Learning from substitutions in a minibinder against a nitrilase-related hydrolase

The surface to be covered is the edge of a β-sheet. One target strand, running from L5 to Q11, lies open along its backbone, with nonpolar side chains such as V7, V39 and L77 nearby and charged residues such as E42, R94 and K106 toward one side. The target is a nitrilase-related carbon-nitrogen hydrolase from Actinomycetes, and the sequence used may be only one domain of it.

Target sequence: MGENLVVAAVQPRVLDGDVEANVASHAESIISADARLVVFPELSLTGYRVDAEPVDLAGDAVAELVRACAATRSVALAGAPVETPGGRFIAMVRVDAAGVTVAYRKTF

The binder is a 77-residue minibinder. Its first strand pairs with the target's open strand, its helices cover the nonpolar patch beside it, and its last residues reach R36 and R73.

Starting design: HTRIKKEILNKKKLSNEEIYEAIAKLVIKYVPNPDEFAVLMRRGPAFGVDPIDEDEEVDELFKEKAKEFGEKIKELN

The two are predicted to dock like this:
């Protein structure tokens, strides 16, 4: 079975440049939504600024998101600038209980 | 300020492209700035693609990516 998928779209409160606060609000939204898939807008983790510093997807800054996803068995999609060996991109990242990976890179 | 809207999608009734379109429409309702929205929607094929603006030369690429996205979403149980 498993034919029903609960999806939540979230418009979080975003503070420009305050990744720690934004991660906290995203994590709270993941818990509150209690959905299988939780989708956030582009650049929601940093604010809508082209000059925002890249988010370290392996660092402590996003660990709260991973824990929230683990608690609800959710996958979250959130927006952030990221730095890769191939360059700096605006990305949608996938967060789940296992960690954070790049789901999609925005191309120009 | 935080707004959450939930929807239940039937993975057996919906095609991969229909899954993408349903999620994209849900996200689009919460974009507050039309100018920023237009830029983000045309540059982000997973989310931010506005189907009504798909008359560009990249429309076929966006459709292919929408199907791929829907397939990935159906893999969630």
């Amino acid at each position: 079975m498993g034919e029903n998928l609960v999806v939540a779209a979230v418009q979080p409160r975003v503070l420009d440049g305050d990744v720690e606060a934004n991660v906290a609000s995203h994590a709270e939204s993941i818990i509150s939504a209690d959905a299988r898939l939780v989708v956030f807008p582009e650049l929601s983790l940093t604010g809508y600024r082209v000059d925002a510093e890249p988010v370290d997807l392996a660092g402590d800054a996003v660990a709260e998101l991973v824990r929230a996803c683990a608690a609800t068995r959710s996958v979250a999609l959130a927006g952030a600038p990221v730095e890769t060996p191939g360059g700096r991109f605006i990305a949608m990242v996938r967060v789940d209980a296992a960690g954070v990976t790049v789901a999609y890179r925005k191309t120009f | 300020h935080t707004r959450i809207k939930k929807e239940i999608l039937n993975k057996k009734k919906l095609s991969n492209e229909e899954i993408y379109e349903a999620i994209a429409k849900l996200v689009i309702k919460y974009v507050p700035n039309p100018d920023e929205f237009a830029v983000l929607m045309r540059r982000g094929p997973a989310f931010g693609v506005d189907p009504i603006d798909e008359d560009e030369e990249v429309d076929e690429l966006f459709k292919e990516k929408a199907k791929e996205f829907g397939e990935k979403i159906k893999e969630l149980n």

All structures and outcomes here come from a structure prediction model, not from measurement, so whether any design really binds is unknown. Each candidate carries one substitution in the incumbent, the best-scoring design so far, and replaces it only by scoring better. The starting design is the first incumbent.

Problem: N77 is the binder's last residue, and its backbone hydrogen-bonds to the target's R36 and R73. What does N77V do?

Solution: The candidate scores below the incumbent, which stays. The model finds no reliable placement for V77, so there are no new contacts to read. Valine gives up asparagine's polarity beside two arginines, which may contribute.

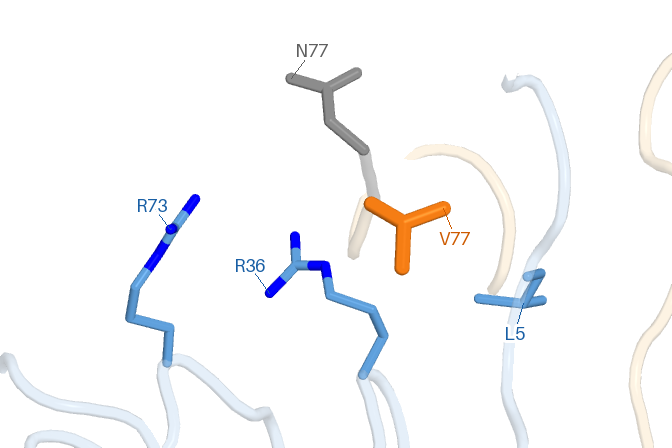
Close-up of N77V, with the old side chain in gray, the new one in orange and the target's L5, R36 and R73 in blue. Here and below, any dashes link polar atoms that lie close in one sampled model; a bond that most other predictions lack is treated as absent in the text.

Problem: N10 sits near the end of the binder's strand, only just within reach of the target's E3 and N4. Does N10G matter?

Solution: Yes, and heavily: the substitution is predicted to be very harmful, and it is dropped. No trustworthy pose emerges. Since N10 makes so little contact, the likelier cause is glycine's flexibility, which can loosen a strand.

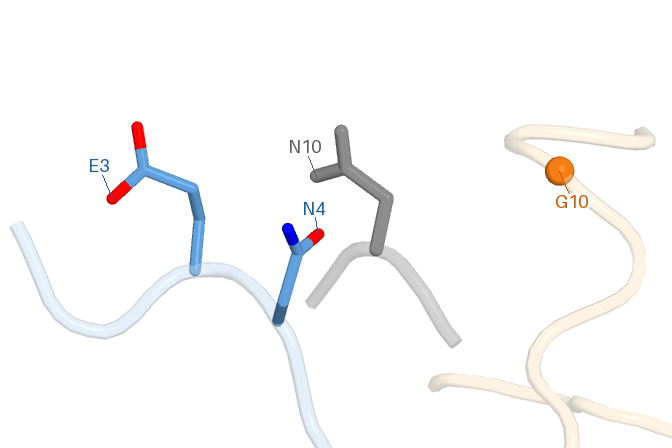
Close-up of N10G beside the target's E3 and N4.

Problem: Back at the chain's end, N77T keeps a polar side chain where the backbone bonds R36 and R73. Is that enough?

Solution: Predicted affinity is lower, and the incumbent holds. T77 rests against the target's L5 instead, and the bonds to both arginines are gone. Nearby, L76 loses R36 and L37, while L9 loses V7. A polar side chain alone evidently does not preserve this end.

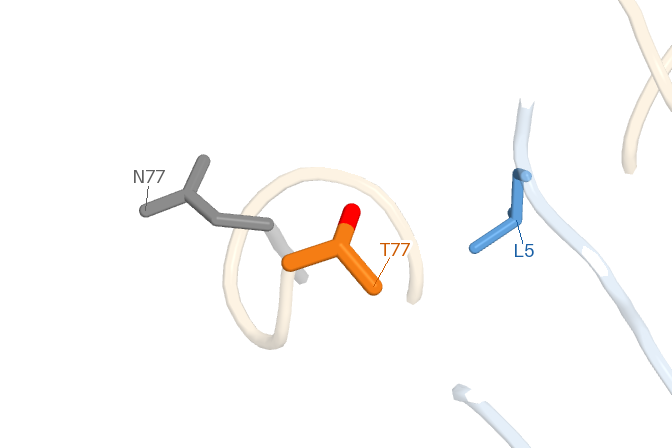
Close-up of N77T beside the target's L5.

Problem: L40, on the binder's second helix, lies against the target's E42. What follows from L40T?

Solution: The substitution is computed to be unfavorable and is not kept. T40 has no lasting contact with the target, and the binder shifts: I23 gains V7 and L37, but N77 loses its bond to R73. Threonine is smaller and less greasy than leucine, which may weaken the hold here.

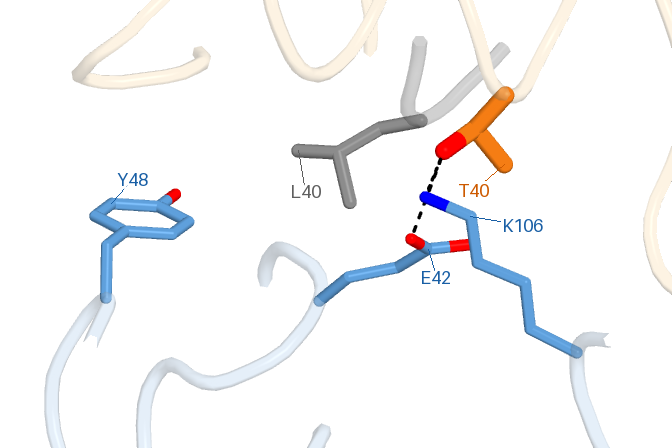
Close-up of L40T with the target's E42, Y48 and K106.

Problem: N77Y puts a large aromatic ring where N77's backbone holds R36 and R73. Can size help?

Solution: It does not appear to; the candidate scores below the incumbent and is set aside. The pose moves, Y77 only grazes R36, and neither backbone bond survives. L76 also loses R36 and L37. Bulk seems a poor substitute for those bonds.

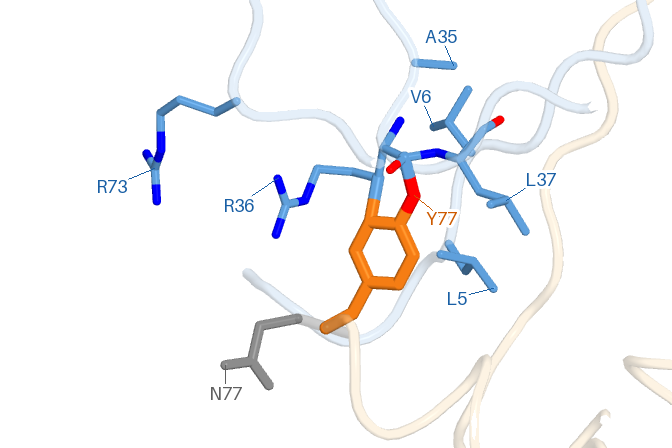
Close-up of N77Y among the target's L5, V6, A35, R36, L37 and R73.

Problem: L9, in the binder's strand, pairs backbone to backbone with the target's L5 and lays its side chain on V7. What does L9T change?

Solution: Predicted affinity is far lower, so leucine stays. The model offers no dependable pose. Threonine is smaller and more polar, probably a poor match for nonpolar V7.

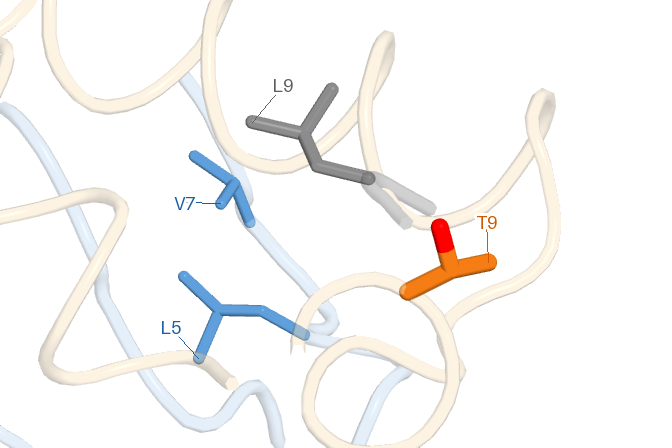
Close-up of L9T with the target's L5 and V7.

Problem: E7, mid-strand, pairs backbone to backbone with the target's V7. How does E7P fare?

Solution: This is predicted to be severely harmful, and the incumbent is unchanged. Again no convincing pose appears. Proline lacks the backbone hydrogen that strand pairing commonly uses, so the pairing itself is probably disrupted.

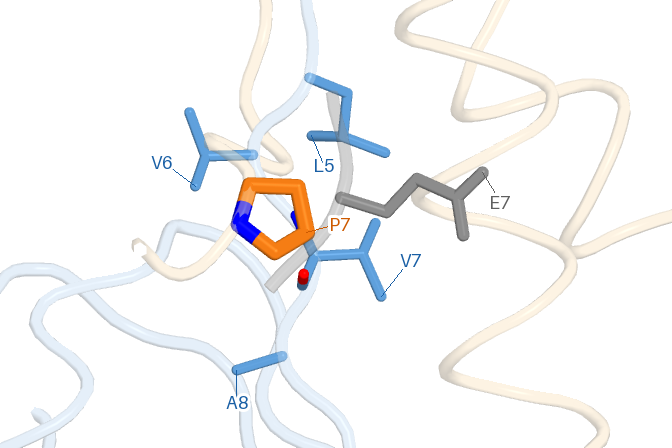
Close-up of E7P with the target's L5, V6, V7 and A8.

Problem: R3, at the strand's start, pairs through its backbone with the target's Q11. Is R3K any different?

Solution: Hardly; the substitution is predicted to be harmless, but without a gain it is not carried forward. K3 keeps the Q11 pairing. P32 takes over from Y30 at Q11, and N77 loses R73. Both side chains are positively charged, which fits the small effect.

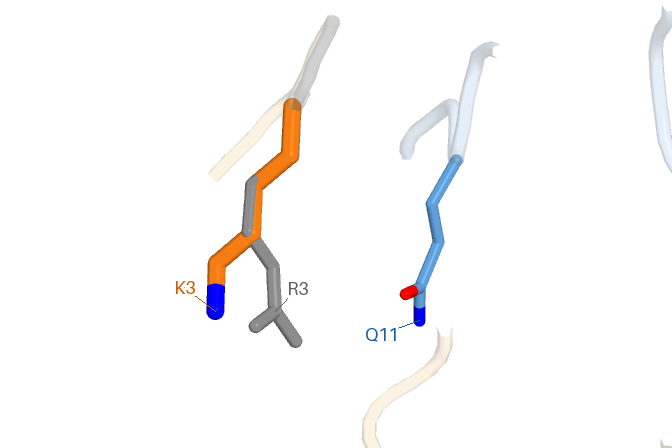
Close-up of R3K with the target's Q11.

Problem: E7A returns to the residue paired with the target's V7, this time removing most of the side chain. Does the charge matter?

Solution: The candidate scores level with the incumbent, which remains. A7 keeps the backbone pairing with V7, and P32 now touches Q11. The backbone seems to do the work here, with the glutamate side chain adding little.

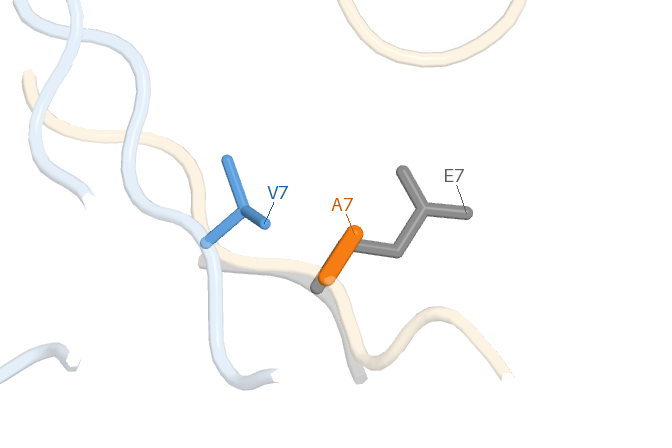
Close-up of E7A with the target's V7.

Problem: N77L offers a nonpolar side chain in place of N77, whose backbone bonds R36 and R73. Does it find a partner?

Solution: No, and it scores below the incumbent, so asparagine stays. L77 makes no stable contact and the pose shifts. K6 gains A33 and I23 gains V7, yet L9 trades V7 for L5, Y30 loses Q11 and L76 loses R36. The lost backbone bonds again look costly.

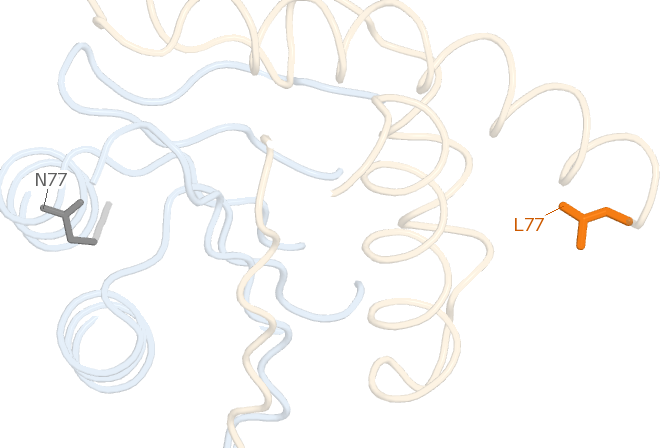
Close-up of N77L, with no target residue near enough to be drawn.

Problem: R43, on the second helix, only just approaches the target's K106. What happens with R43N?

Solution: Predicted affinity is higher, and this candidate becomes the incumbent. N43 hydrogen-bonds to R94, and K6 gains A33. Contacts are also lost, from Y30 to Q11, L76 to R36 and N77 to R73. Removing a positive charge from the neighborhood of K106 is a plausible benefit.

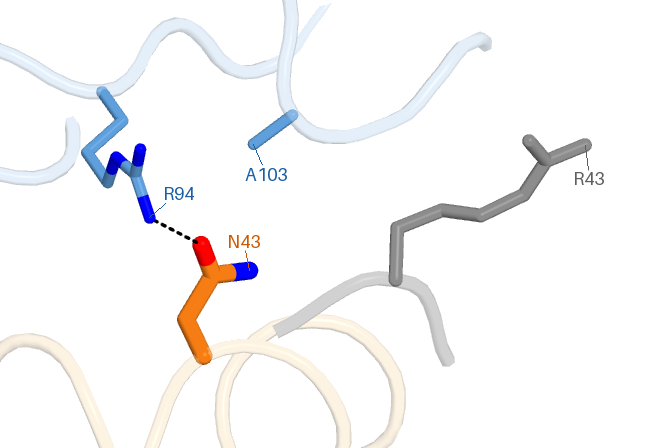
Close-up of R43N with the target's R94 and A103.

Problem: L26, on the first helix, packs against the target's V7 and A9. Will L26K hold there?

Solution: The substitution is computed to be unfavorable, and the incumbent with N43 stands. K26 still touches A9 but loses V7, and the pose shifts. A charged side chain is likely ill suited to such nonpolar neighbors.

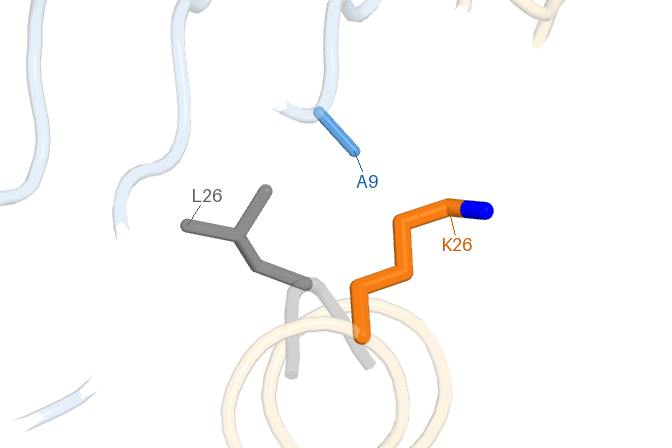
Close-up of L26K with the target's A9.

Problem: In the incumbent, N43 hydrogen-bonds to the target's R94. What does N43I do in giving that bond up?

Solution: The candidate scores far above the incumbent and takes its place. I43 now packs on L77, nonpolar against nonpolar, which probably helps. The pose also shifts: Y30 regains Q11, while R42 forms a salt bridge with E42 and packs on Y104. How much each change contributes cannot be separated.

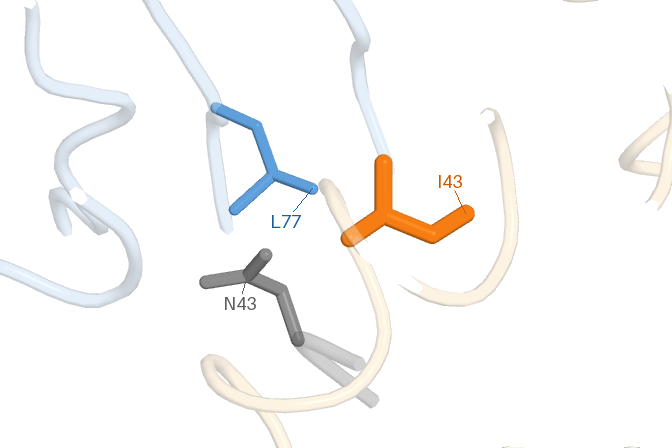
Close-up of N43I with the target's L77.

Problem: T2, near the binder's first residue, packs on the target's P12. Does T2S shift the balance?

Solution: It is predicted to be harmless, with no real change, so the incumbent is kept. S2 swaps the P12 contact for a hydrogen bond to S29. Both residues are small and carry a hydroxyl, in keeping with the even result.

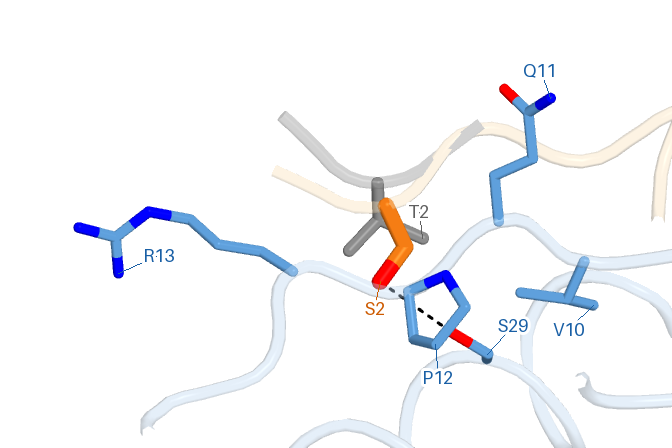
Close-up of T2S with the target's V10, Q11, P12, R13 and S29.

Problem: K6 packs on the target's A8 and A33, and its side chain hydrogen-bonds to the backbone of A33. Can K6W replace it?

Solution: Predicted affinity is much lower, and lysine stays. The model cannot settle on a pose. Tryptophan is bulky and uncharged, so it probably neither fits nor bonds as lysine does.

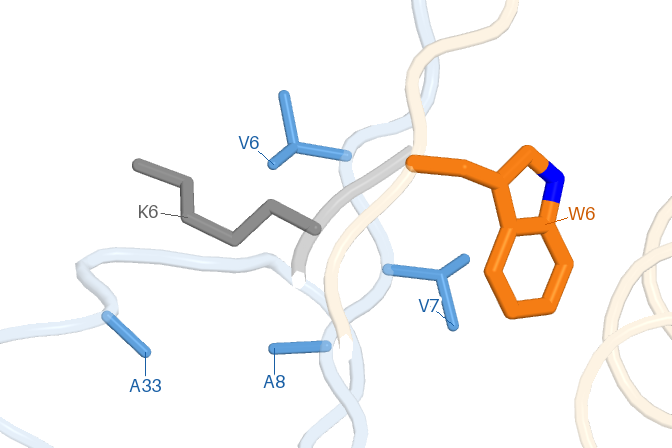
Close-up of K6W with the target's V6, V7, A8 and A33.

Problem: R42 forms a salt bridge with the target's E42 and packs on Y104, but lies close to the like-charged K106. Is R42Y a fair exchange?

Solution: About even; the candidate scores neither above nor below the incumbent, which stays. Y42 hydrogen-bonds to the backbone of F40 and E42 and packs on M92. Losing the salt bridge may be offset by these contacts and by relief from K106.

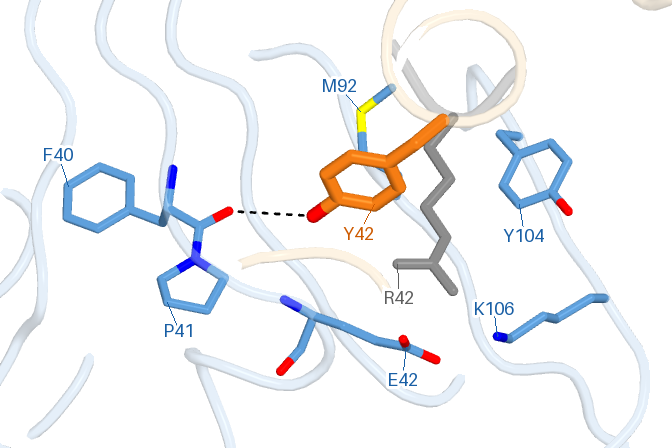
Close-up of R42Y with the target's F40, P41, E42, M92, Y104 and K106.

Problem: I4, in the strand, packs on the target's V10, S29 and A33. What does I4T leave?

Solution: Only the V10 contact, and the substitution is predicted to be harmful, so it is dropped. K6 also loses A33, and R42 loses Y104. Threonine's smaller nonpolar surface likely explains part of this.

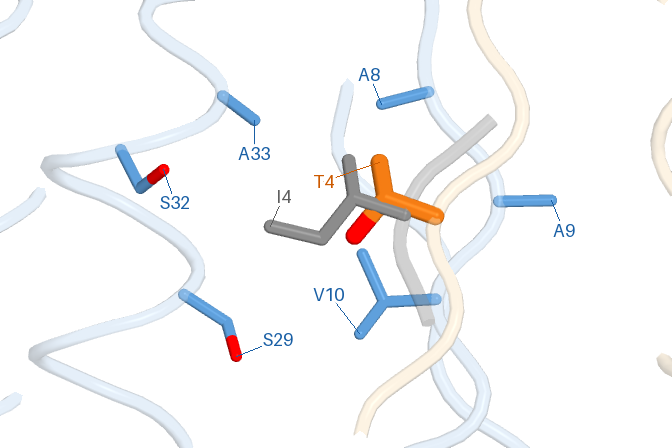
Close-up of I4T with the target's A8, A9, V10, S29, S32 and A33.

Problem: I23, on the first helix, packs on the target's V7 and L37. Does the larger ring of I23F suit the same spot?

Solution: It scores far below the incumbent, and isoleucine is retained. F23 reaches L5 and V7 but not L37. The pose shifts, L26 loses A8, and R42 loses both E42 and Y104. The ring is probably too large for this site.

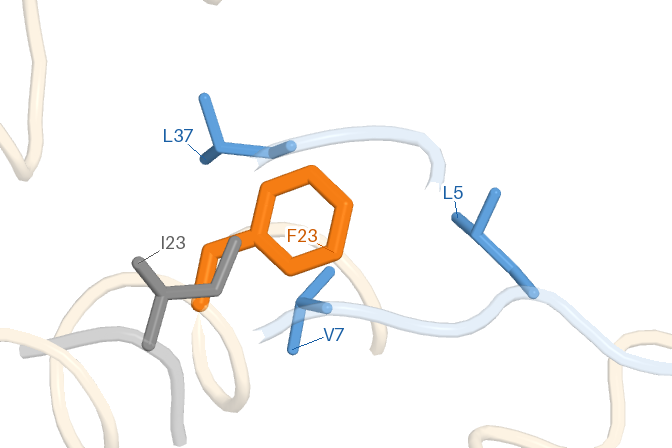
Close-up of I23F with the target's L5, V7 and L37.

The best design overall is therefore the incumbent with I43, which differs from the starting design only at that position and is predicted to bind far better.

Final design: HTRIKKEILNKKKLSNEEIYEAIAKLVIKYVPNPDEFAVLMRIGPAFGVDPIDEDEEVDELFKEKAKEFGEKIKELN

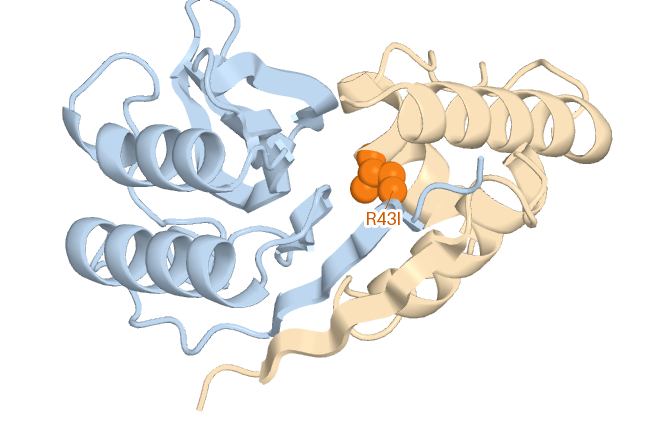
The whole final complex, with the target in pale blue, the binder in pale orange and the side chain that differs from the start as orange spheres.

What does this target want from a binder? The predictions favor a strand that pairs with its open edge, from E3 to Q11. At position 7 the pairing matters more than the side chain: alanine is tolerated, proline is not. Position 3 accepts arginine or lysine, and position 2 threonine or serine. Position 10 favors asparagine over flexible glycine.

Nonpolar side chains suit positions 4, 9, 23, 26 and 40, where the polar or charged replacements tried all score lower. Size counts too, since phenylalanine fails at 23. Position 6 favors lysine, which reaches the backbone of A33, over bulky tryptophan.

At position 43, near L77 and R94, asparagine improves on arginine and isoleucine improves on both, though the accompanying shift in pose clouds the reason. Position 42 accepts arginine or tyrosine. At position 77, asparagine outscores valine, threonine, tyrosine and leucine; its backbone bonds to R36 and R73 may matter, but the R73 bond alone seems dispensable, as some candidates lose it without scoring lower.